Side-chain edits in a nanobody against a fungal phosphogluconate dehydrogenase-like domain

The chemical problem at this site was to cover a helical surface where small, nonpolar patches lay among charged side chains. A binder had to fit against glycine, alanine and valine while accommodating the glutamates, lysine and arginine beside them. The target was a putative phosphogluconate dehydrogenase NAD-binding C-terminal domain-containing protein from Agaricomycetes, possibly a single domain of it.

Target sequence: MSYAGLSKGITGLFITIILAAHANSPATSEALLQELNDSQPELLARIIRTVPAMIPKAYRWVGEMEEIAGFVGGGEGEIYQGMAKVFGRVEASVATGNDDVERLQEFVEAAKRRKGI

Starting nanobody: EVQLQASGGGLVQPGGSLRLSCAASGITSKIHMMSWYRQAPGKQREVVATILSIGETGYQDSVEGRFTISRDMAKNTVYLQMNSLKPEDTAVYFCNARWRDEDQTEYWGQGTQVTVSS

Predicted starting complex, target first:
């Protein structure tokens, strides 16, 4: 329970900030990518690996985040209720074909180009 | 295990509005996601809007801003408010429910016709 909360919670933060940066502007998205590449290359590598792998699994992770929210409890459990909504957003994007999944994939591809892979 | 009854279709002029309803009955506590699909003549059925049991919603890009999906928890009913309708929205609209299970078991309602013509 607790490891999945950390591991999947980290992926949820990646999704959240990638999509928020894109919604702000393409320039904000590029700045996020550049800063990760400069200051946090291990996190960028993790984004490249885990975000694409998560997309087809997001539907299962919604329920897992709800369970972890109950495990954590109280006000801190709200972190994981928010994570359930993050993965629900991805699930809804897979179902509708809307741009959210495309934006995540585009960020990952841009990240791969920065790393030469 | 789940029965879905869709209603609310009709004929409207461009720019008009319609509200579709989908009432669920049976074992509704396992429903994880409810969606509206549509199928125009000669085209594949496509997802229009979805709402998860946790309240998160999603929309196909072509309808975002014009359509709103919502749910009445007391009535186990999902609604699709369709505003600013265009001729390309003409289709049979279907309600779908997915259970929270490994197979993502699906249930379908009968279609309701929406026709947008000048």
């Amino acid at each position: 329970m607790s490891y999945a909360g950390l591991s999947k919670g980290i992926t949820g933060l990646f999704i959240t900030i990638i999509l928020a940066a894109h919604a702000n502007s393409p320039a904000t998205s590029e700045a996020l990518l550049q800063e990760l590449n400069d200051s946090q290359p291990e996190l960028l590598a993790r984004i490249i690996r885990t975000v694409p792998a998560m997309i087809p699994k997001a539907y299962r992770w919604v329920g897992e985040m709800e369970e972890i929210a109950g495990f954590v409890g109280g006000g801190e459990g709200e972190i994981y209720q928010g994570m359930a909504k993050v993965f629900g957003r991805v699930e809804a994007s897979v179902a509708t074909g809307n741009d959210d999944v495309e934006r995540l994939q585009e960020f990952v591809e841009a990240a791969k180009r920065r790393k030469g892979i | 295990e789940v029965q879905l009854q869709a209603s609310g279709g009709g004929l409207v002029q461009p720019g008009g509005s319609l509200r579709l309803s989908c009432a669920a009955s049976g074992i509704t506590s396992k429903i994880h996601m409810m969606s509206w699909y549509r199928q125009a003549p000669g085209k594949q059925r496509e997802v229009v809007a979805t709402i998860l049991s946790i309240g998160e919603t999603g929309y196909q890009d072509s309808v975002e801003g014009r359509f709103t999906i919502s749910r009445d928890m007391a009535k186990n009913t999902v609604y699709l408010q369709m505003n600013s309708l265009k001729p390309e929205d003409t289709a049979v609209y279907f309600c779908n429910a997915r259970w929270r299970d490994e197979d993502q078991t699906e249930y379908w309602g009968q279609g309701t016709q929406v026709t947008v013509s000048s």

Nothing was measured in a lab: every structure was predicted, and every effect was judged from the computed interface. Residues were numbered sequentially along each chain, not by an antibody scheme. Each mutant was made from the best design so far, the incumbent, and compared with it. All edits were to the nanobody.

Mutant 1. The CDR2 edits L52T and I54L together lowered computed binding. In the starting design, L52 lay against target G88, and I54 against target V62, E66, A84 and K85. The mutant could not be placed reliably, so its new contacts were unknown. Threonine offered less nonpolar surface and leucine moved the side chain's branch point; either could have spoiled the fit.

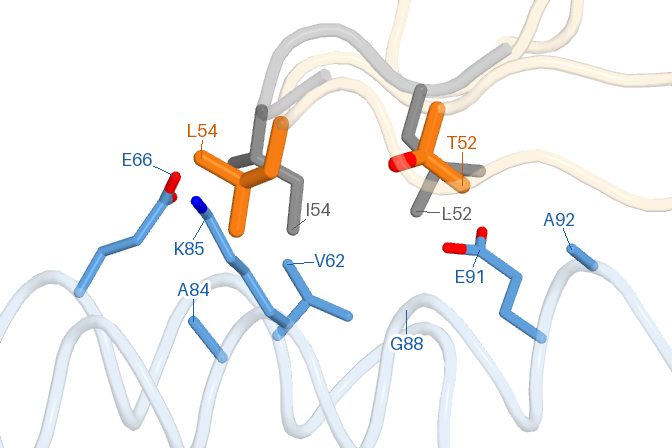
Edits L52T and I54L near target V62, A84 and G88, with old side chains gray, new ones orange and target residues blue. In every panel, a dashed line is a polar contact in that particular model; the discussion ignores those that don't recur across predictions.

Mutant 2. G58H, also in CDR2, was predicted to be deleterious. Glycine had only grazed target A92, T96 and N98, and with histidine no dependable complex emerged. The ring may have lacked room, or the backbone may have needed a conformation that glycine adopts most easily.

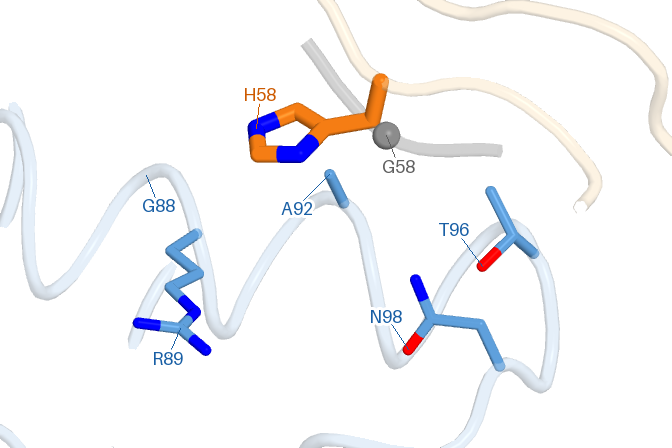
G58H with target A92, T96 and N98.

Mutant 3. Combining I54T with E56D scored below the incumbent. I54 had occupied the patch around target V62 and A84, while E56 had rested on target G88 and R89. Threonine introduced a hydroxyl, and aspartate kept the charge but shortened its reach. The binding mode became uncertain, and neither edit could be blamed separately.

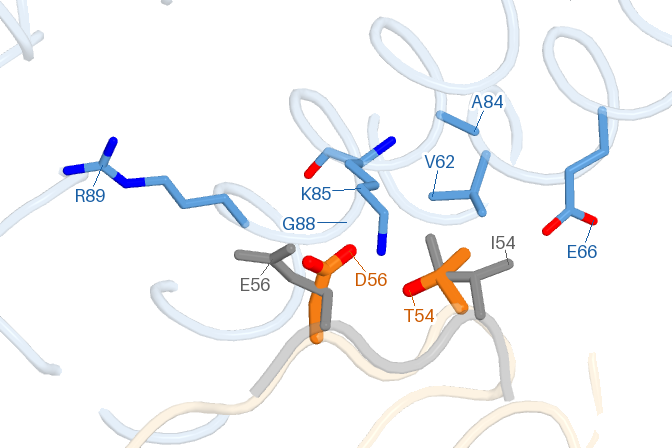
I54T and E56D with target V62, A84, G88 and R89.

Mutant 4. With G58A, computed binding went down. The glancing approach to target A92, T96 and N98 gave way to an unreliable model. Since a methyl group was disfavored just as a ring had been, the position probably had very little space or depended on glycine's backbone freedom.

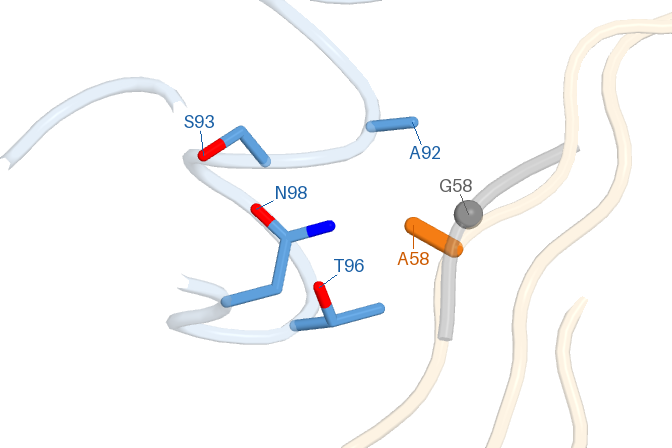
G58A beside target A92, T96 and N98.

Mutant 5. The pair I54V and R100Y was computed to be unfavorable. Valine trimmed the side chain facing target V62 and A84, and tyrosine removed the positive charge with which R100, in CDR3, had formed a salt bridge to target E66. No trustworthy arrangement of the chains was found, and this mutant alone could not show which edit mattered.

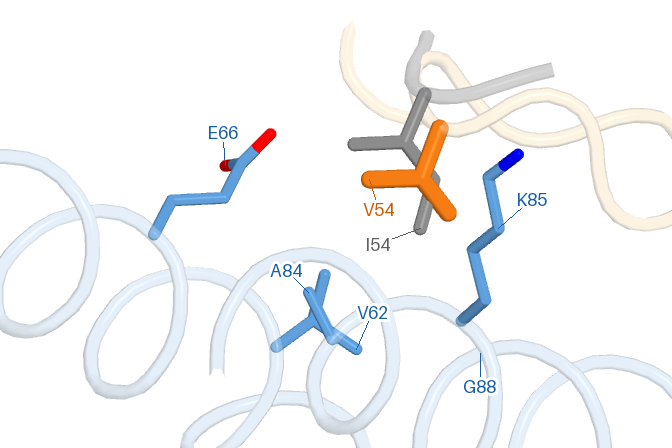
I54V with target V62, E66, A84 and K85.

Mutant 6. The modelled interface deteriorated with I54P and Y59R. Previously, I54 had covered target V62 and its neighbors, and the nanobody's Y59 had made a backbone hydrogen bond to target N98. Proline restricts a loop's backbone, while arginine replaces an aromatic ring with a flexible cation. Either might have disturbed CDR2, but the prediction was too uncertain to show how.

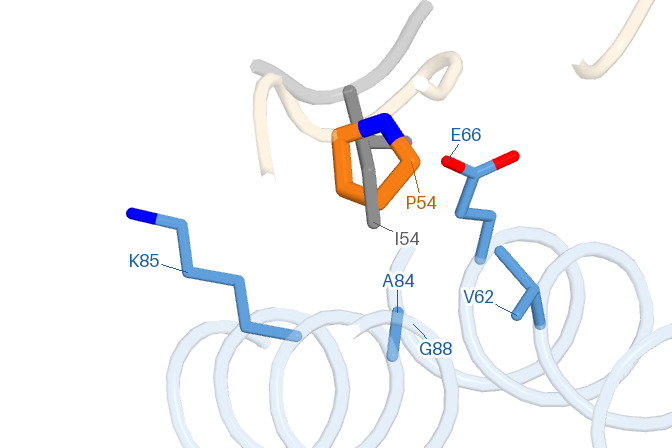
I54P with target V62, E66, A84 and K85.

Mutant 7. R100Y alone scored below the incumbent. Neutral tyrosine could not reproduce the salt bridge to target E66, and the nanobody no longer had a well-defined placement. This suggested that the charge pair helped anchor the complex. R100Y could therefore have accounted for the result of mutant 5, leaving the effect of I54V open.

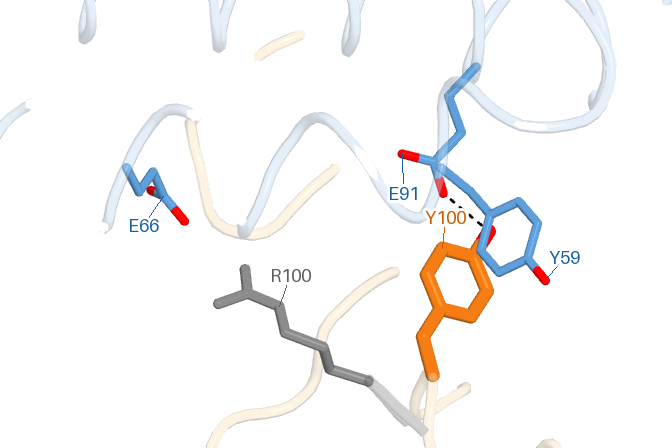
R100Y with target Y59, E66 and E91.

Mutant 8. S29D in CDR1 and E102D in CDR3 were together predicted to be neutral. Position 29 made no lasting target contact with either side chain, and shortening E102 removed only a faint touch on target Y59. Both seemed peripheral. The starting design remained the incumbent.

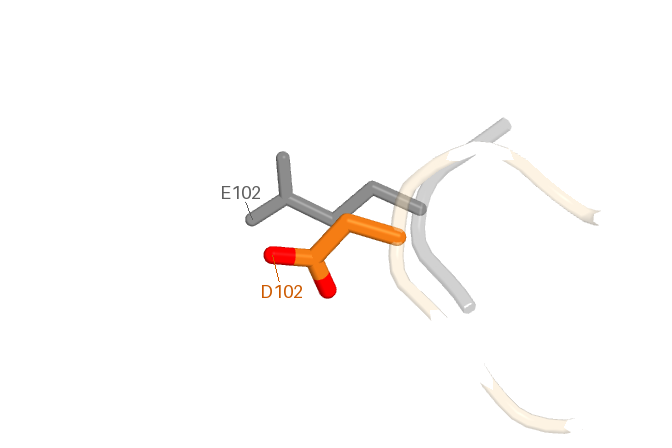
E102D, with no target residue near enough to be drawn.

Mutant 9. Computed binding went up with M33R in CDR1. Methionine had lain against target E91 and A95, whereas arginine formed a salt bridge with E91. Giving that carboxylate an oppositely charged partner apparently outweighed the lost packing. This mutant became the incumbent.

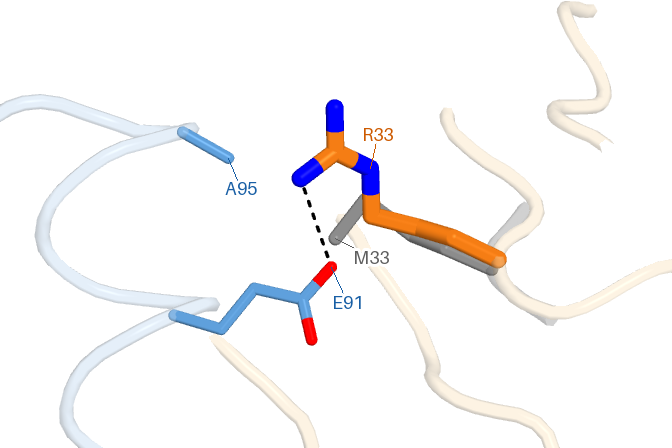
M33R with target E91 and A95.

Mutant 10. The CDR2 pair T50V and I54V was computed to be favorable. V50 kept threonine's contacts with target A92 and T96, but exchanged a hydroxyl for a methyl, plausibly a better match for their methyl groups. V54 still met target V62 and E66 while losing isoleucine's contact with A84. The contacts did not reveal which edit helped, and both were carried forward.

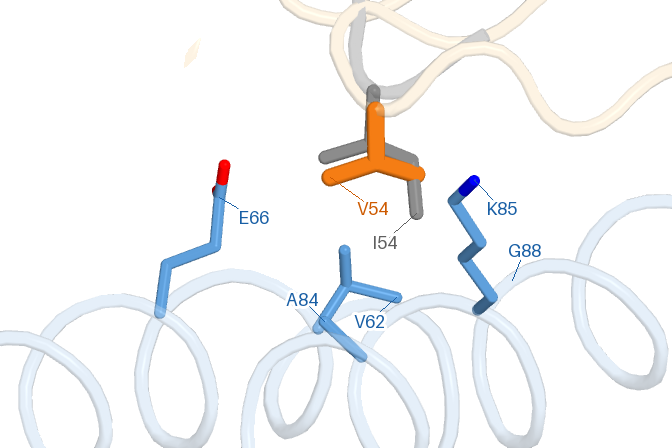
I54V among target V62, E66, A84 and K85.

Mutant 11. T28I in CDR1 left computed binding essentially unchanged. Neither threonine nor isoleucine engaged the target consistently, so the added nonpolar surface apparently had nothing to cover. The edit was not kept.

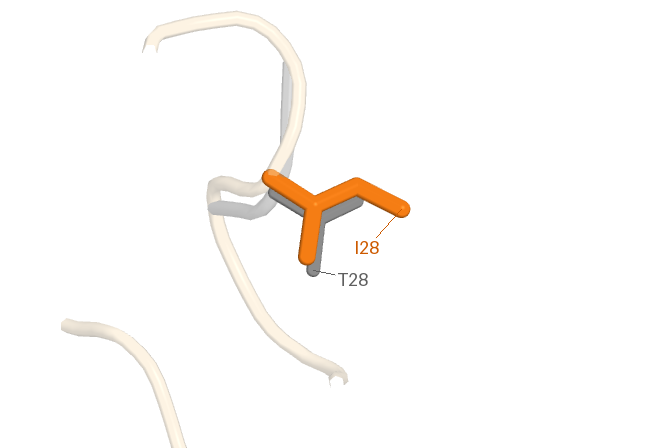
T28I, with no target residue close enough to appear.

Mutant 12. With R33M and E56Y, the modelled interface deteriorated sharply. Restored methionine only brushed target E91, where arginine had formed a salt bridge, and the bridge between R100 and target E66 also vanished. Y56 kept glutamate's contacts with target G88 and R89 and added A92, but carried no negative charge to complement R89. Mutant 9 implicated the loss of R33; the tyrosine's share was unresolved.

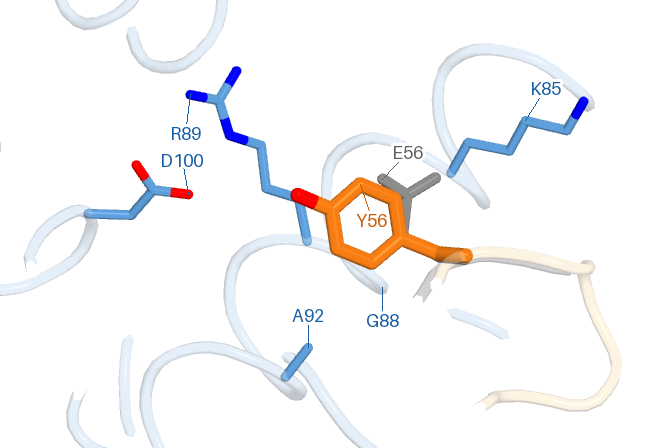
E56Y with target G88, R89 and A92.

Mutant 13. L52I, together with W99G in CDR3, scored above the incumbent. Leucine had contacted target G88 and E91, and isoleucine extended this to A92, while V54 settled against target A84. Branching closer to the backbone may have suited this shallow stretch of helix. Position 99 had no persistent target contact before or after, but removing tryptophan could have altered the loop, so the credit could not be divided. Both edits entered the incumbent.

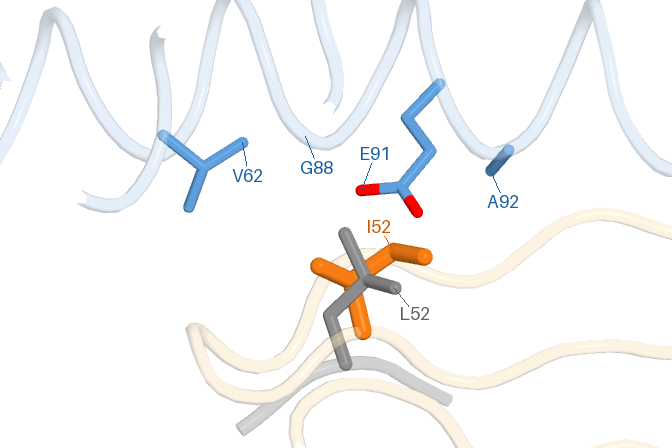
L52I with target G88, E91 and A92.

Mutant 14. H32Y in CDR1 was predicted to be deleterious. Histidine had nestled against target V62 and E91 and hydrogen-bonded to E91. Tyrosine kept the E91 interactions but touched target Y59 instead of V62. R33 gained contact with target A95, and V54 a backbone hydrogen bond to target K85, yet these did not compensate. The smaller ring probably fitted better beside V62.

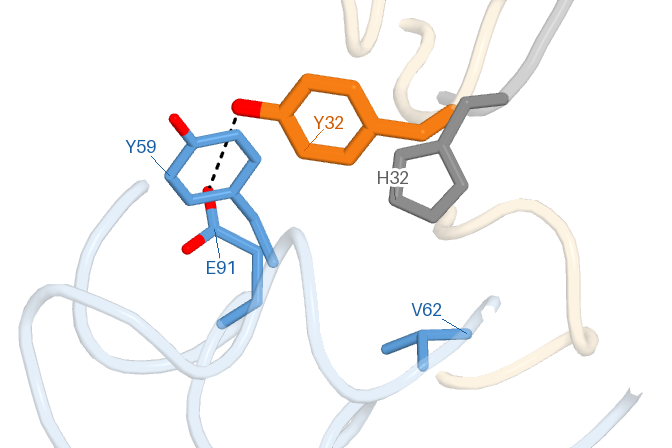
H32Y with target Y59, V62 and E91.

Mutant 15. Computed binding fell steeply with I52L and T57H. Returning to leucine gave up target A92, which position 57 only skimmed as either threonine or histidine. H32 lost its packing against target E91, and V54 lost its packing against A84 and K85 despite gaining a backbone hydrogen bond to K85. The pattern suggested a wider loosening, consistent with a preference for I52, although H57 could have contributed.

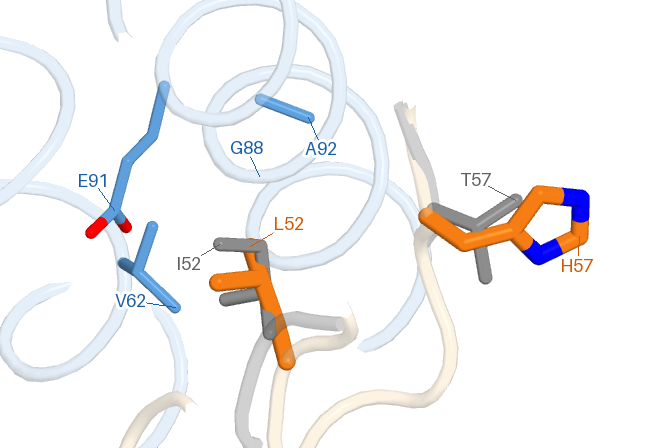
I52L and T57H with target G88, E91 and A92.

Mutant 16. H32R was computed to be unfavorable. Arginine formed a salt bridge with target E91 and reached target Y59, but abandoned histidine's packing on V62 and E91, and I52 lost target A92. Like tyrosine, it was a larger replacement that left V62. With R33 already paired to E91, another cation seemed to be worth less than histidine's fit.

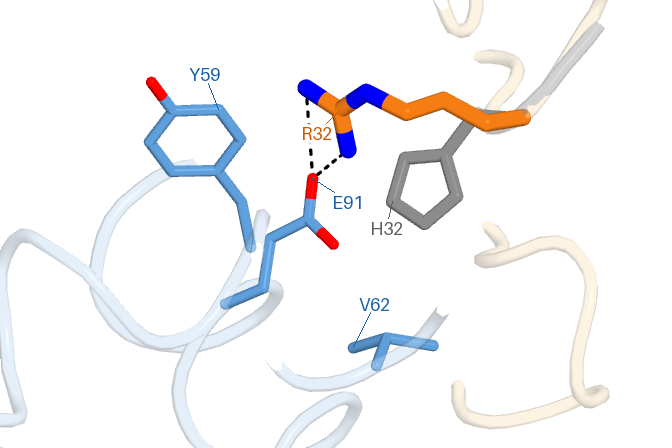
H32R with target Y59, V62 and E91.

Mutant 17. V54I with G58R scored far below the incumbent. V54 had fitted against target V62, E66, A84 and K85, with G58 just reaching A92, T96 and N98; the mutant had no credible docked structure. Isoleucine had been accommodated in earlier incumbents, whereas both previous replacements of G58 were disfavored. Arginine was thus the likelier cause, though it was not tested alone.

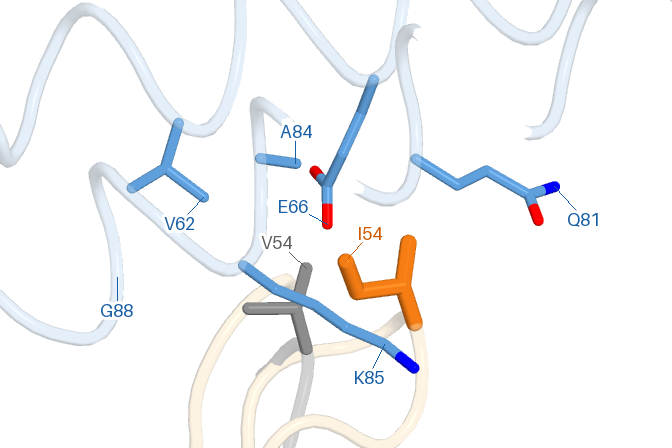
V54I with target V62, E66, A84 and K85.

The best design overall was mutant 13, carrying M33R, T50V, L52I, I54V and W99G. Its predicted binding was far better than that of the start, and its interface was modelled with confidence.

Final nanobody: EVQLQASGGGLVQPGGSLRLSCAASGITSKIHRMSWYRQAPGKQREVVAVIISVGETGYQDSVEGRFTISRDMAKNTVYLQMNSLKPEDTAVYFCNARGRDEDQTEYWGQGTQVTVSS

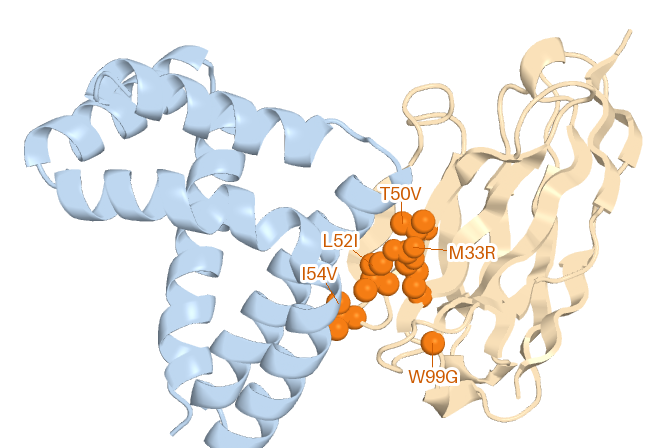
The final complex, with the target pale blue, the nanobody pale orange and side chains differing from the start as orange spheres.

For this target, the predictions favored compact nonpolar side chains flanked by well-placed charges. Nanobody R33 paired with target E91 and R100 with target E66, while H32 combined a hydrogen bond to E91 with packing on V62. In CDR2, the favored set was V50 over target A92 and T96, I52 over G88, E91 and A92, and V54 over V62, E66, A84 and K85, although each arrived with another edit. E56 lay along target K85, G88 and R89, with V47 on target T96 and Q104 on target Y59 completing the surface.

The predictions argued against replacing the nanobody's G58, enlarging H32, or giving up either of the salt-bridging arginines. Edits at positions 28, 29 and 102, outside the main contact area, offered no computed gain, and an added hydrogen bond or salt bridge did not pay when packing was lost along with it.